# Stepwise mutation of a minibinder against a Bacillota helix-turn-helix protein

The surface covered by the binder consists of a helix bearing basic and aliphatic side chains, the turn that follows it, and a neighbouring loop region. It belongs to the target, a helix-turn-helix protein from Bacillota, whose sequence here may represent a single domain.

Target sequence: MYPRVDKIETGKRIRSLMKVRGLKPTDIQDKLSLCCVQTVYKWMRGESIPSIDILYSLCALLRVNMDSLLVGNKEQIVLENMNRGL

Starting 72-residue minibinder: SPPLTPAEERLRLRRKAQIIALLRRAAARSPKGPQYANQDVDLSPHLAGLTEEDFDEIARVREEEVARRAAQ

All structures and binding outcomes are computational predictions, not measurements. Each step mutates the best design so far and is compared with it.

## 1. D42E/F55V

D42E/F55V is predicted to destabilize the complex. Binder loop residue 42 only grazes the target as either Asp or Glu. In binder helix 2, Phe55 lies against target Arg13 and Ser16, whereas Val reaches only Ser16, and binder Glu52 loses its packing with target Lys12. Removal of the broad aromatic ring is the likelier cause, although neither mutation is isolated.

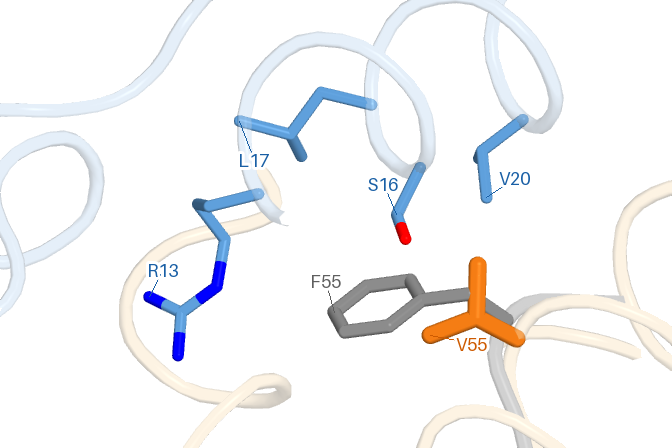
F55V near target Arg13, Ser16, Leu17 and Val20, with the old side chain in gray, the new in orange and target residues in blue. Dashes in these pictures mark polar contacts in a single prediction; the description keeps to bonds found in a majority of the models.

## 2. P2L/L43Y

Predicted binding is essentially unchanged by P2L/L43Y, which is not retained. Binder residue 2 makes no persistent contact in either form. In the binder loop, Tyr43 preserves leucine's packing against target Arg21 and its backbone hydrogen bond to Arg63, and also reaches Val20. Elsewhere, binder Leu47 gains target Val64, while binder Ser44 loses its bond to target Ser68.

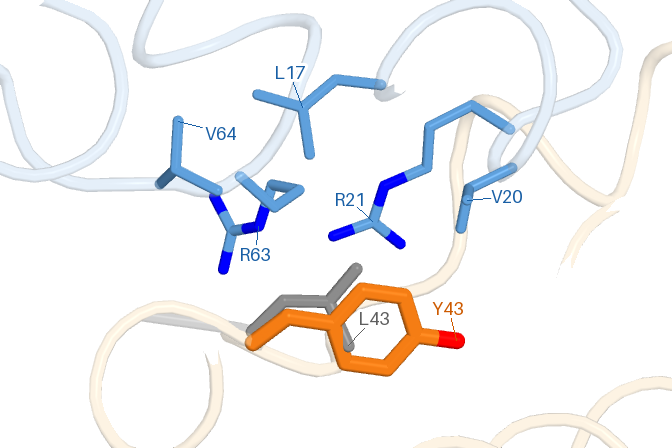
L43Y among target Leu17, Val20, Arg21, Arg63 and Val64.

## 3. S30A/S44N

The S30A/S44N variant is predicted to bind more tightly and becomes the best design so far. Like Ser, loop residue Asn44 hydrogen-bonds to target Ser68 and the Asn65 backbone, but its larger side chain also rests against Val64. Binder Asn38 gains hydrogen bonds to target Val20 and Arg21, while binder Leu43 loses its bond to target Arg63 and Leu47 leaves target Leu17. Binder residue 30 has no lasting contact before or after, so Asn44 is the more plausible contributor, though unproven.

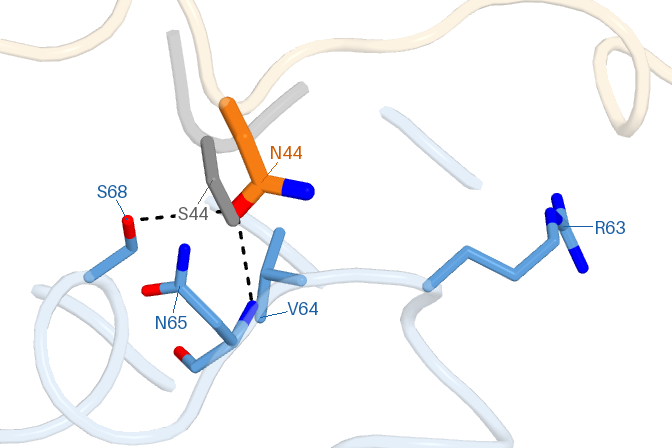
S44N beside target Arg63, Val64, Asn65 and Ser68.

## 4. A59V

A59V is predicted to destabilize the complex severely. Ala59, in binder helix 2, sits against target Lys19, and with Val the binder cannot be placed reliably. The helices probably approach too closely here to admit a branched side chain, and Val is also a poorer helix former.

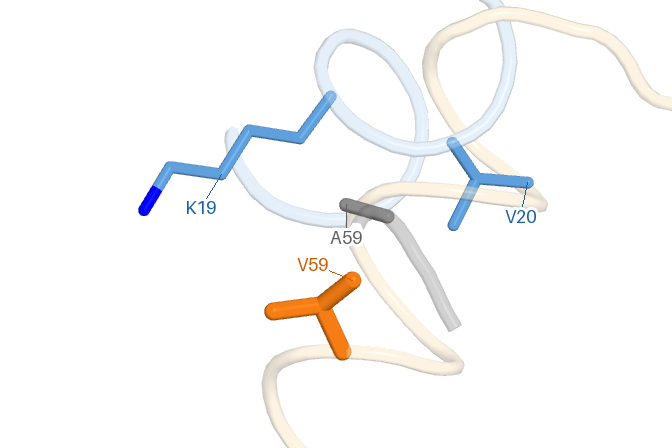
A59V laid onto the earlier design's pose, with target Lys19 and Val20.

## 5. L43Q

With L43Q, the design is expected to be a much weaker binder. Loop residue Leu43 lies against target Arg21, whereas the Gln variant has no well-defined binding mode. Arginine offers an aliphatic stem as well as a charge, and a polar amide may be a poor partner for this nonpolar surface.

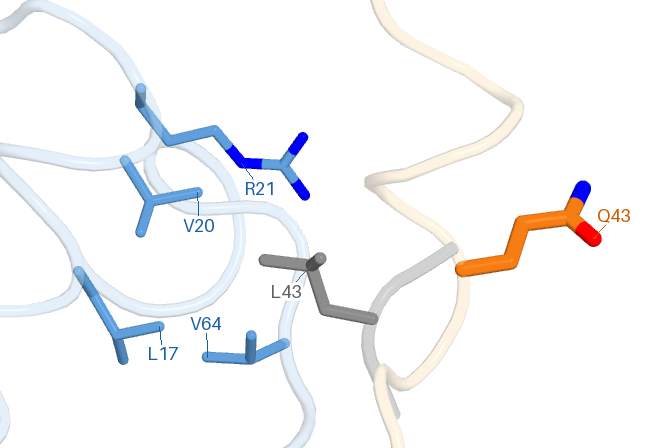
L43Q superimposed on the earlier pose, with target Leu17, Val20, Arg21 and Val64.

## 6. N44F/I58H

The N44F/I58H variant is predicted to bind far more weakly. It removes both the amide that bonds to target Asn65 and Ser68 and the helix 2 isoleucine that covers target Val20, and its placement is uncertain. Lost hydrogen bonds, added bulk in the loop or a more polar partner for Val20 could each contribute.

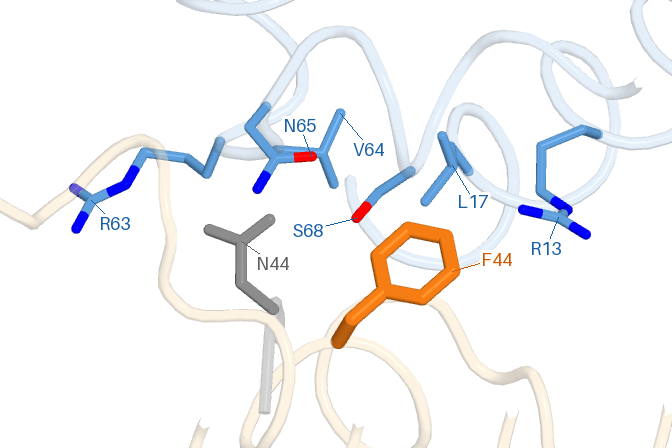
N44F with target Arg13, Leu17, Arg63, Val64, Asn65 and Ser68.

## 7. R15N

R15N is predicted to stabilize the complex and is carried forward. Residue 15, in binder helix 1, has no persistent target contact as Arg or Asn, although binder Leu43 now also reaches target Val20. Direct contacts do not explain the gain. The loop may settle differently, or losing a positive charge may help near a basic target surface.

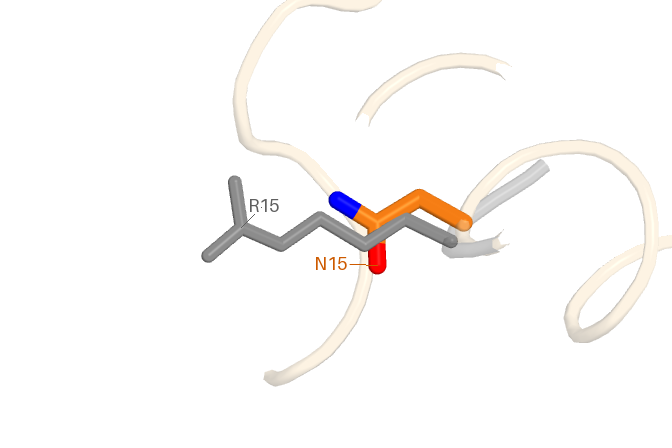
R15N in the binder, with no target residue close enough to be drawn.

## 8. Q39E/E52W

A much weaker binder is expected from Q39E/E52W. Beforehand, the backbone of loop residue Gln39 bonds to target Arg63, and Glu52 in helix 2 lies against target Lys12 and forms a salt bridge with target Arg15. The variant has no dependable pose. A bulky, neutral indole may suit this basic patch poorly, but a contribution from Glu39 cannot be excluded.

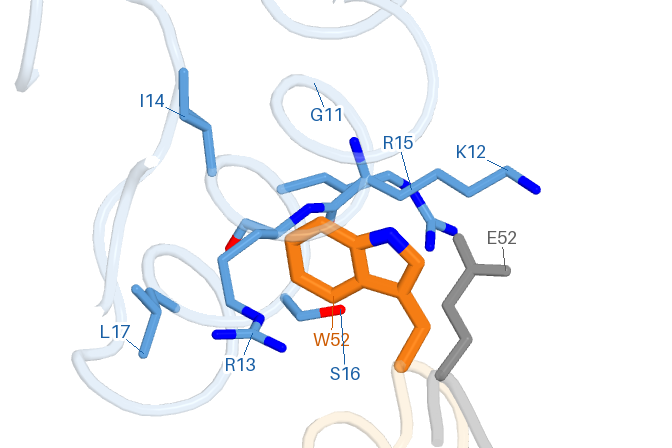
E52W laid onto the earlier pose, along target residues Gly11 to Leu17.

## 9. N38S/R62I

The N38S/R62I variant is predicted to bind more weakly. In the binder loop, Asn38 by now only brushes target Val20 and Arg21, whereas Ser38 hydrogen-bonds to both. In helix 2, however, Ile62 loses the packing of Arg62 against target Arg21 and Gly22, and binder Leu43 parts from target Val20. These losses appear to outweigh the new bonds.

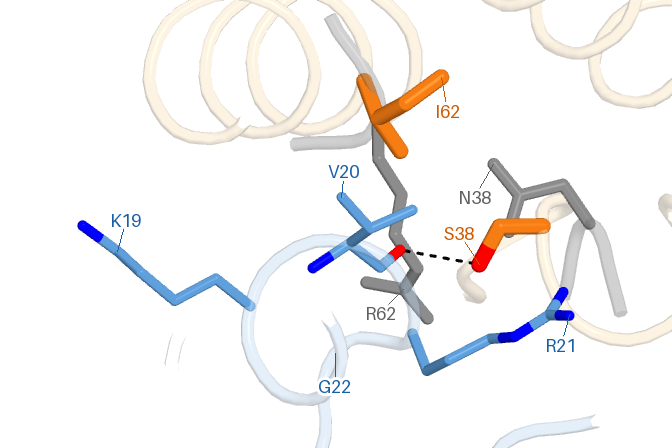
N38S and R62I near target Lys19, Val20, Arg21 and Gly22.

## 10. R62I

On its own, R62I is predicted to destabilize the complex. The same packing contacts disappear, despite a new salt bridge between binder Asp56 and target Arg15. This mutation could therefore account for step 9. Ile is probably too short to reach across the end of the target helix as Arg does.

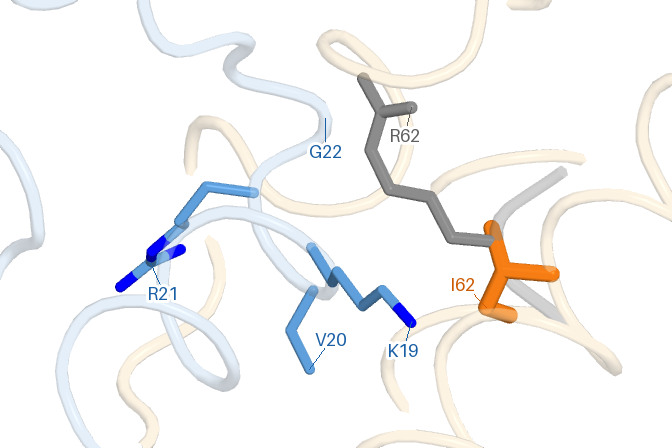
R62I facing target Lys19, Val20, Arg21 and Gly22.

## 11. N44L/A59M

N44L/A59M is predicted to destabilize the complex greatly, and no reliable arrangement emerges. Leu44 resembles Asn in size, but its side chain cannot hydrogen-bond to the target Asn65 backbone. Met59 adds bulk where Ala meets target Lys19. Crowding would agree with step 4, although either mutation could be responsible.

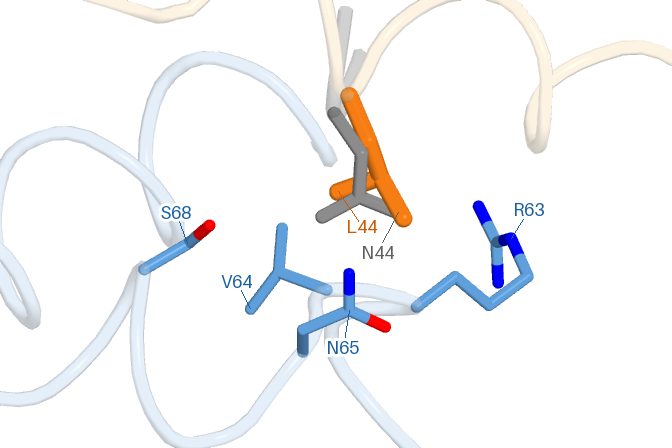
N44L overlaid on the earlier pose, with target Arg63, Val64, Asn65 and Ser68.

## 12. L43F/R62E

The L43F/R62E variant is expected to be a far weaker binder. Leu43 had covered target Val20 and Arg21, and Arg62 had lain against Arg21 and Gly22; the new contacts cannot be assigned with confidence. Since Tyr43 is tolerated in step 2, the shorter, acidic Glu62 is the more likely cause, though it is not tested alone.

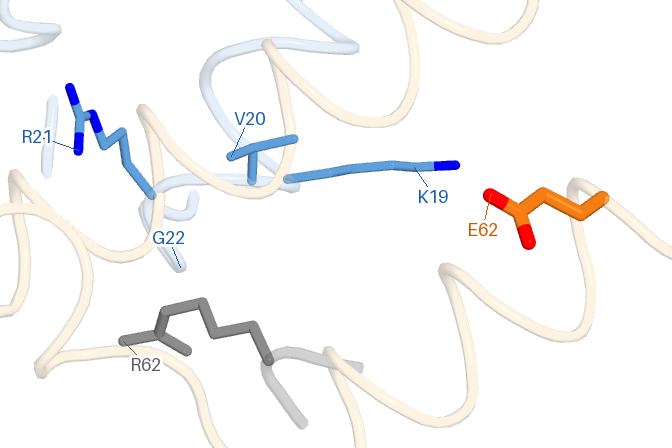
R62E laid onto the earlier pose, with target residues Lys19 to Gly22.

## 13. N44L/L47F

With N44L/L47F, the design is predicted to bind much more weakly. Leu44 touches target Ser68 instead of packing against Val64 and bonding to Asn65. Nearby in the binder loop, Phe47 reaches target Leu17 and Val20, where Leu47 had only skimmed Val64 and Ser68. The binder shifts, and its Leu43, Glu52 and Phe55 lose target Arg21, Lys12 and Arg13, respectively. The new hydrophobic contacts seem to come at the expense of the overall fit.

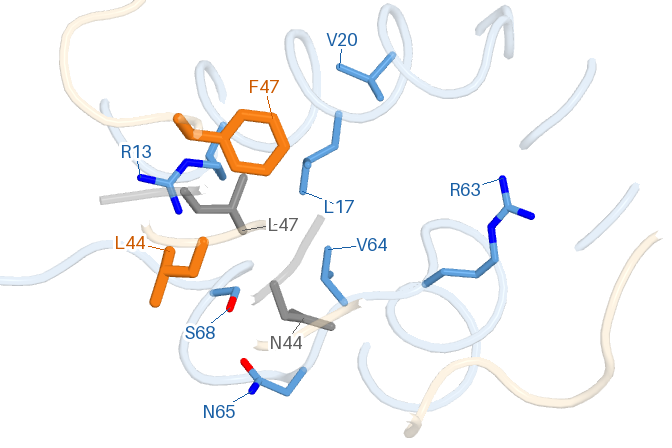
N44L and L47F with target residues including Leu17, Val20, Val64, Asn65 and Ser68.

## 14. Q39D/R62I

A weaker binder is expected from Q39D/R62I. Asp39 keeps the loop's backbone hydrogen bond to target Arg63 and adds a salt bridge to it. Ile62 again loses target Arg21 and Gly22, and binder Leu43 loses target Val20. The added charge pair apparently cannot make up for the cost of R62I seen in step 10.

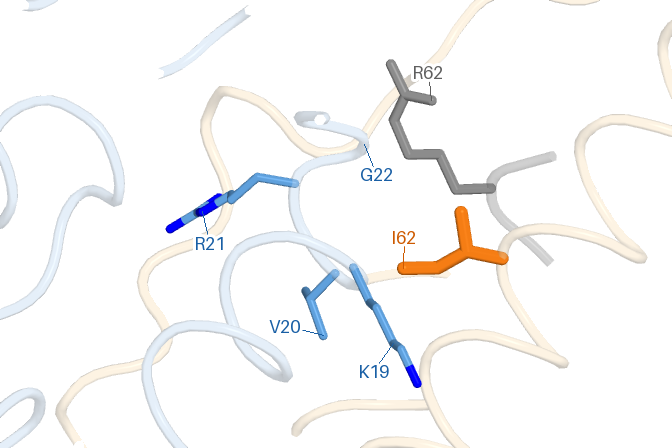
R62I beside target residues Lys19 to Gly22.

## 15. N44S/H46Y

N44S/H46Y leaves predicted stability about the same and is not kept. Ser44 retains the bond to the target Asn65 backbone but not the packing against Val64, and binder loop residue 46 stays unengaged. Other changes may cancel: a backbone bond to target Arg63 passes from binder Gln39 to Leu43, binder Glu52 gains a salt bridge with target Lys12, and some packing against target Val20 and Arg13 is lost. Asn thus shows no clear advantage over Ser in this context.

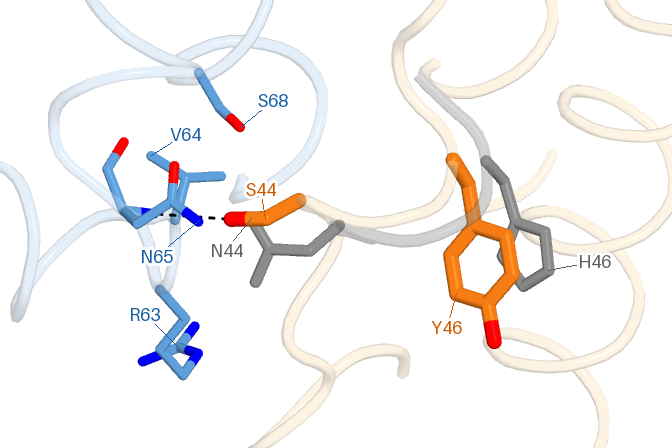
N44S and H46Y near target Arg63, Val64, Asn65 and Ser68.

## 16. Q39Y

The Q39Y variant is predicted to bind more tightly and becomes the best design so far. The backbone hydrogen bond of this loop residue moves from target Arg63 to Arg21, and binder Asp40 gains a salt bridge with Arg63. The ring itself shows no persistent packing against the target, so it may act by repositioning the loop between the two arginines.

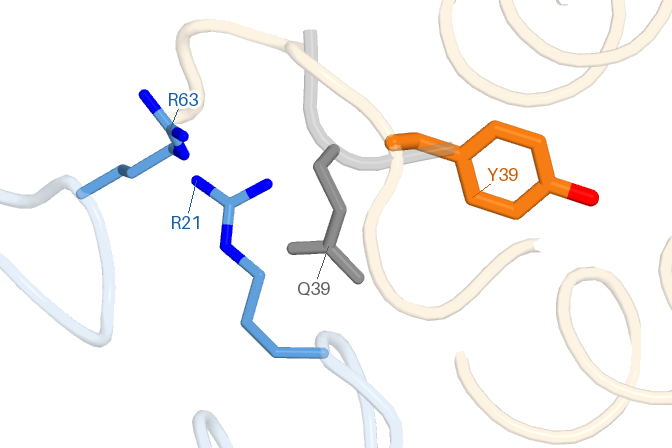
Q39Y with target Arg21 and Arg63.

## 17. R62N

R62N is predicted to destabilize the complex sharply. Asn62 hydrogen-bonds to the target Val20 backbone but gives up arginine's packing against Arg21 and Gly22. In the binder, Tyr36, Asn38 and Tyr39 gain contacts with target Gly22, Arg21 and Arg63, respectively, while Leu43 loses target Val20. These additions seem not to replace the long arginine side chain, whose charge may also suit the C-terminal end of the target helix.

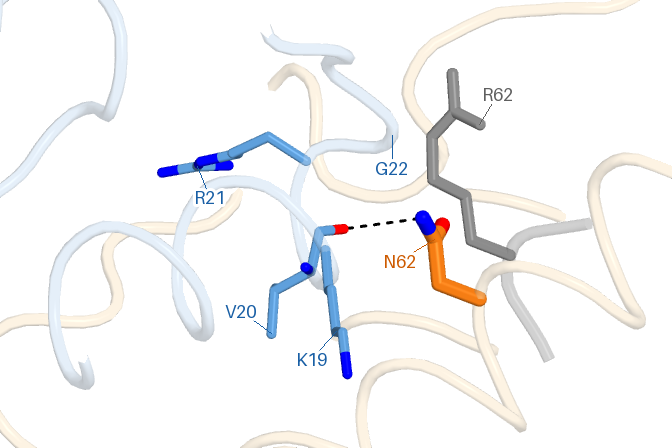
R62N next to target Lys19, Val20, Arg21 and Gly22.

## 18. F55E/R62E

The F55E/R62E variant is expected to be a much weaker binder, and its position on the target is unresolved. Helix 2 loses the side chains that lie against target Arg13 and Ser16 and against Arg21 and Gly22. Although glutamates complement the charge of this surface, they probably cannot substitute for that packing; their separate effects are unknown.

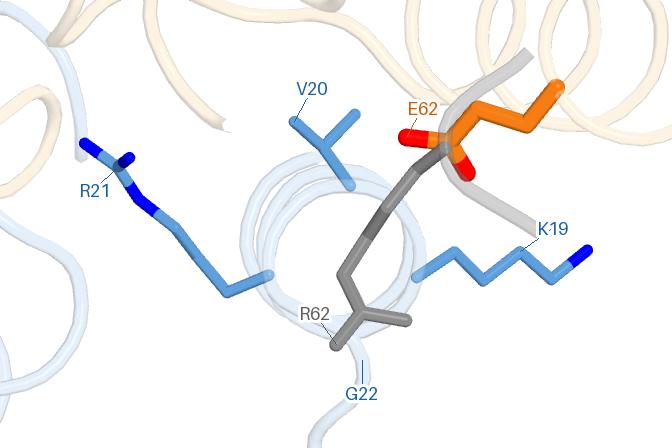
R62E superimposed on the earlier pose, with target residues Lys19 to Gly22.

## 19. L43V

With L43V, the design is predicted to bind far more weakly. Binder Leu43 spans target Val20, Arg21 and Val64, whereas Val43 makes only glancing contact with the latter two. Hydrophobicity alone appears insufficient: the side chain probably also needs the length to bridge the target's helix and loop.

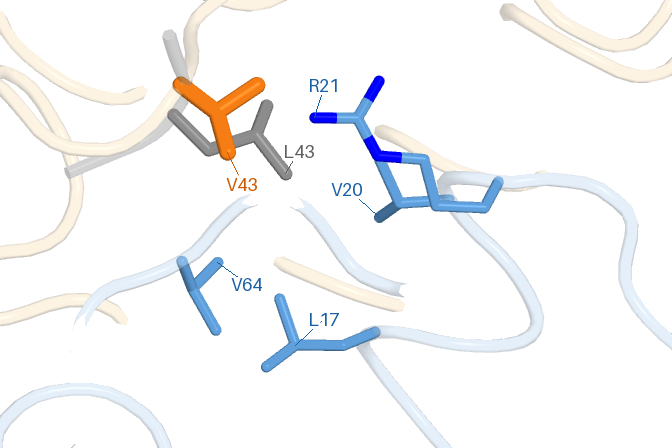
L43V among target Leu17, Val20, Arg21 and Val64.

## Final design and target preferences

The best design overall comes from step 16 and carries R15N/S30A/Q39Y/S44N. It is predicted to bind much more tightly than the starting design, through a confidently modelled interface.

Final sequence: SPPLTPAEERLRLRNKAQIIALLRRAAARAPKGPQYANYDVDLNPHLAGLTEEDFDEIARVREEEVARRAAQ

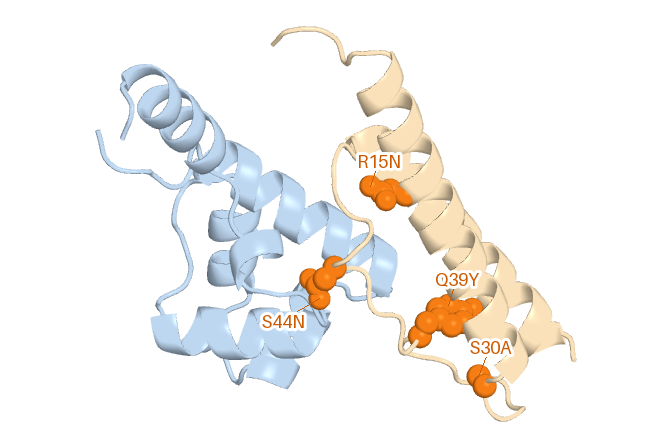
The final complex, with the target in pale blue, the binder in pale orange and side chains that differ from the start as orange spheres.

The predictions favor a binder that engages this target with both a loop and a helix. In the binder loop, position 43 needs a largely nonpolar side chain with enough reach: Leu serves and Tyr appears tolerated, but Gln and Val fare poorly. Position 44 suits a small polar residue, Asn or Ser, that bonds to the target Asn65 backbone. Tyr is favored at 39, where its backbone and that of Val41 bond to target Arg21, while binder Asp40 pairs with target Arg63.

In binder helix 2, the predictions favor Phe55 against target Arg13 and Ser16, a small Ala59 against Lys19, and a long Arg62 across Arg21 and Gly22. Binder Ile58 covers target Val20 and binder Asp56 pairs with target Lys19, though neither is tested alone. Away from the interface, Asn is preferred to Arg at binder position 15. Changes to avoid are added bulk at 59, shorter side chains at 62, probably hydrophobic residues at 44, and new contacts gained at the cost of existing packing.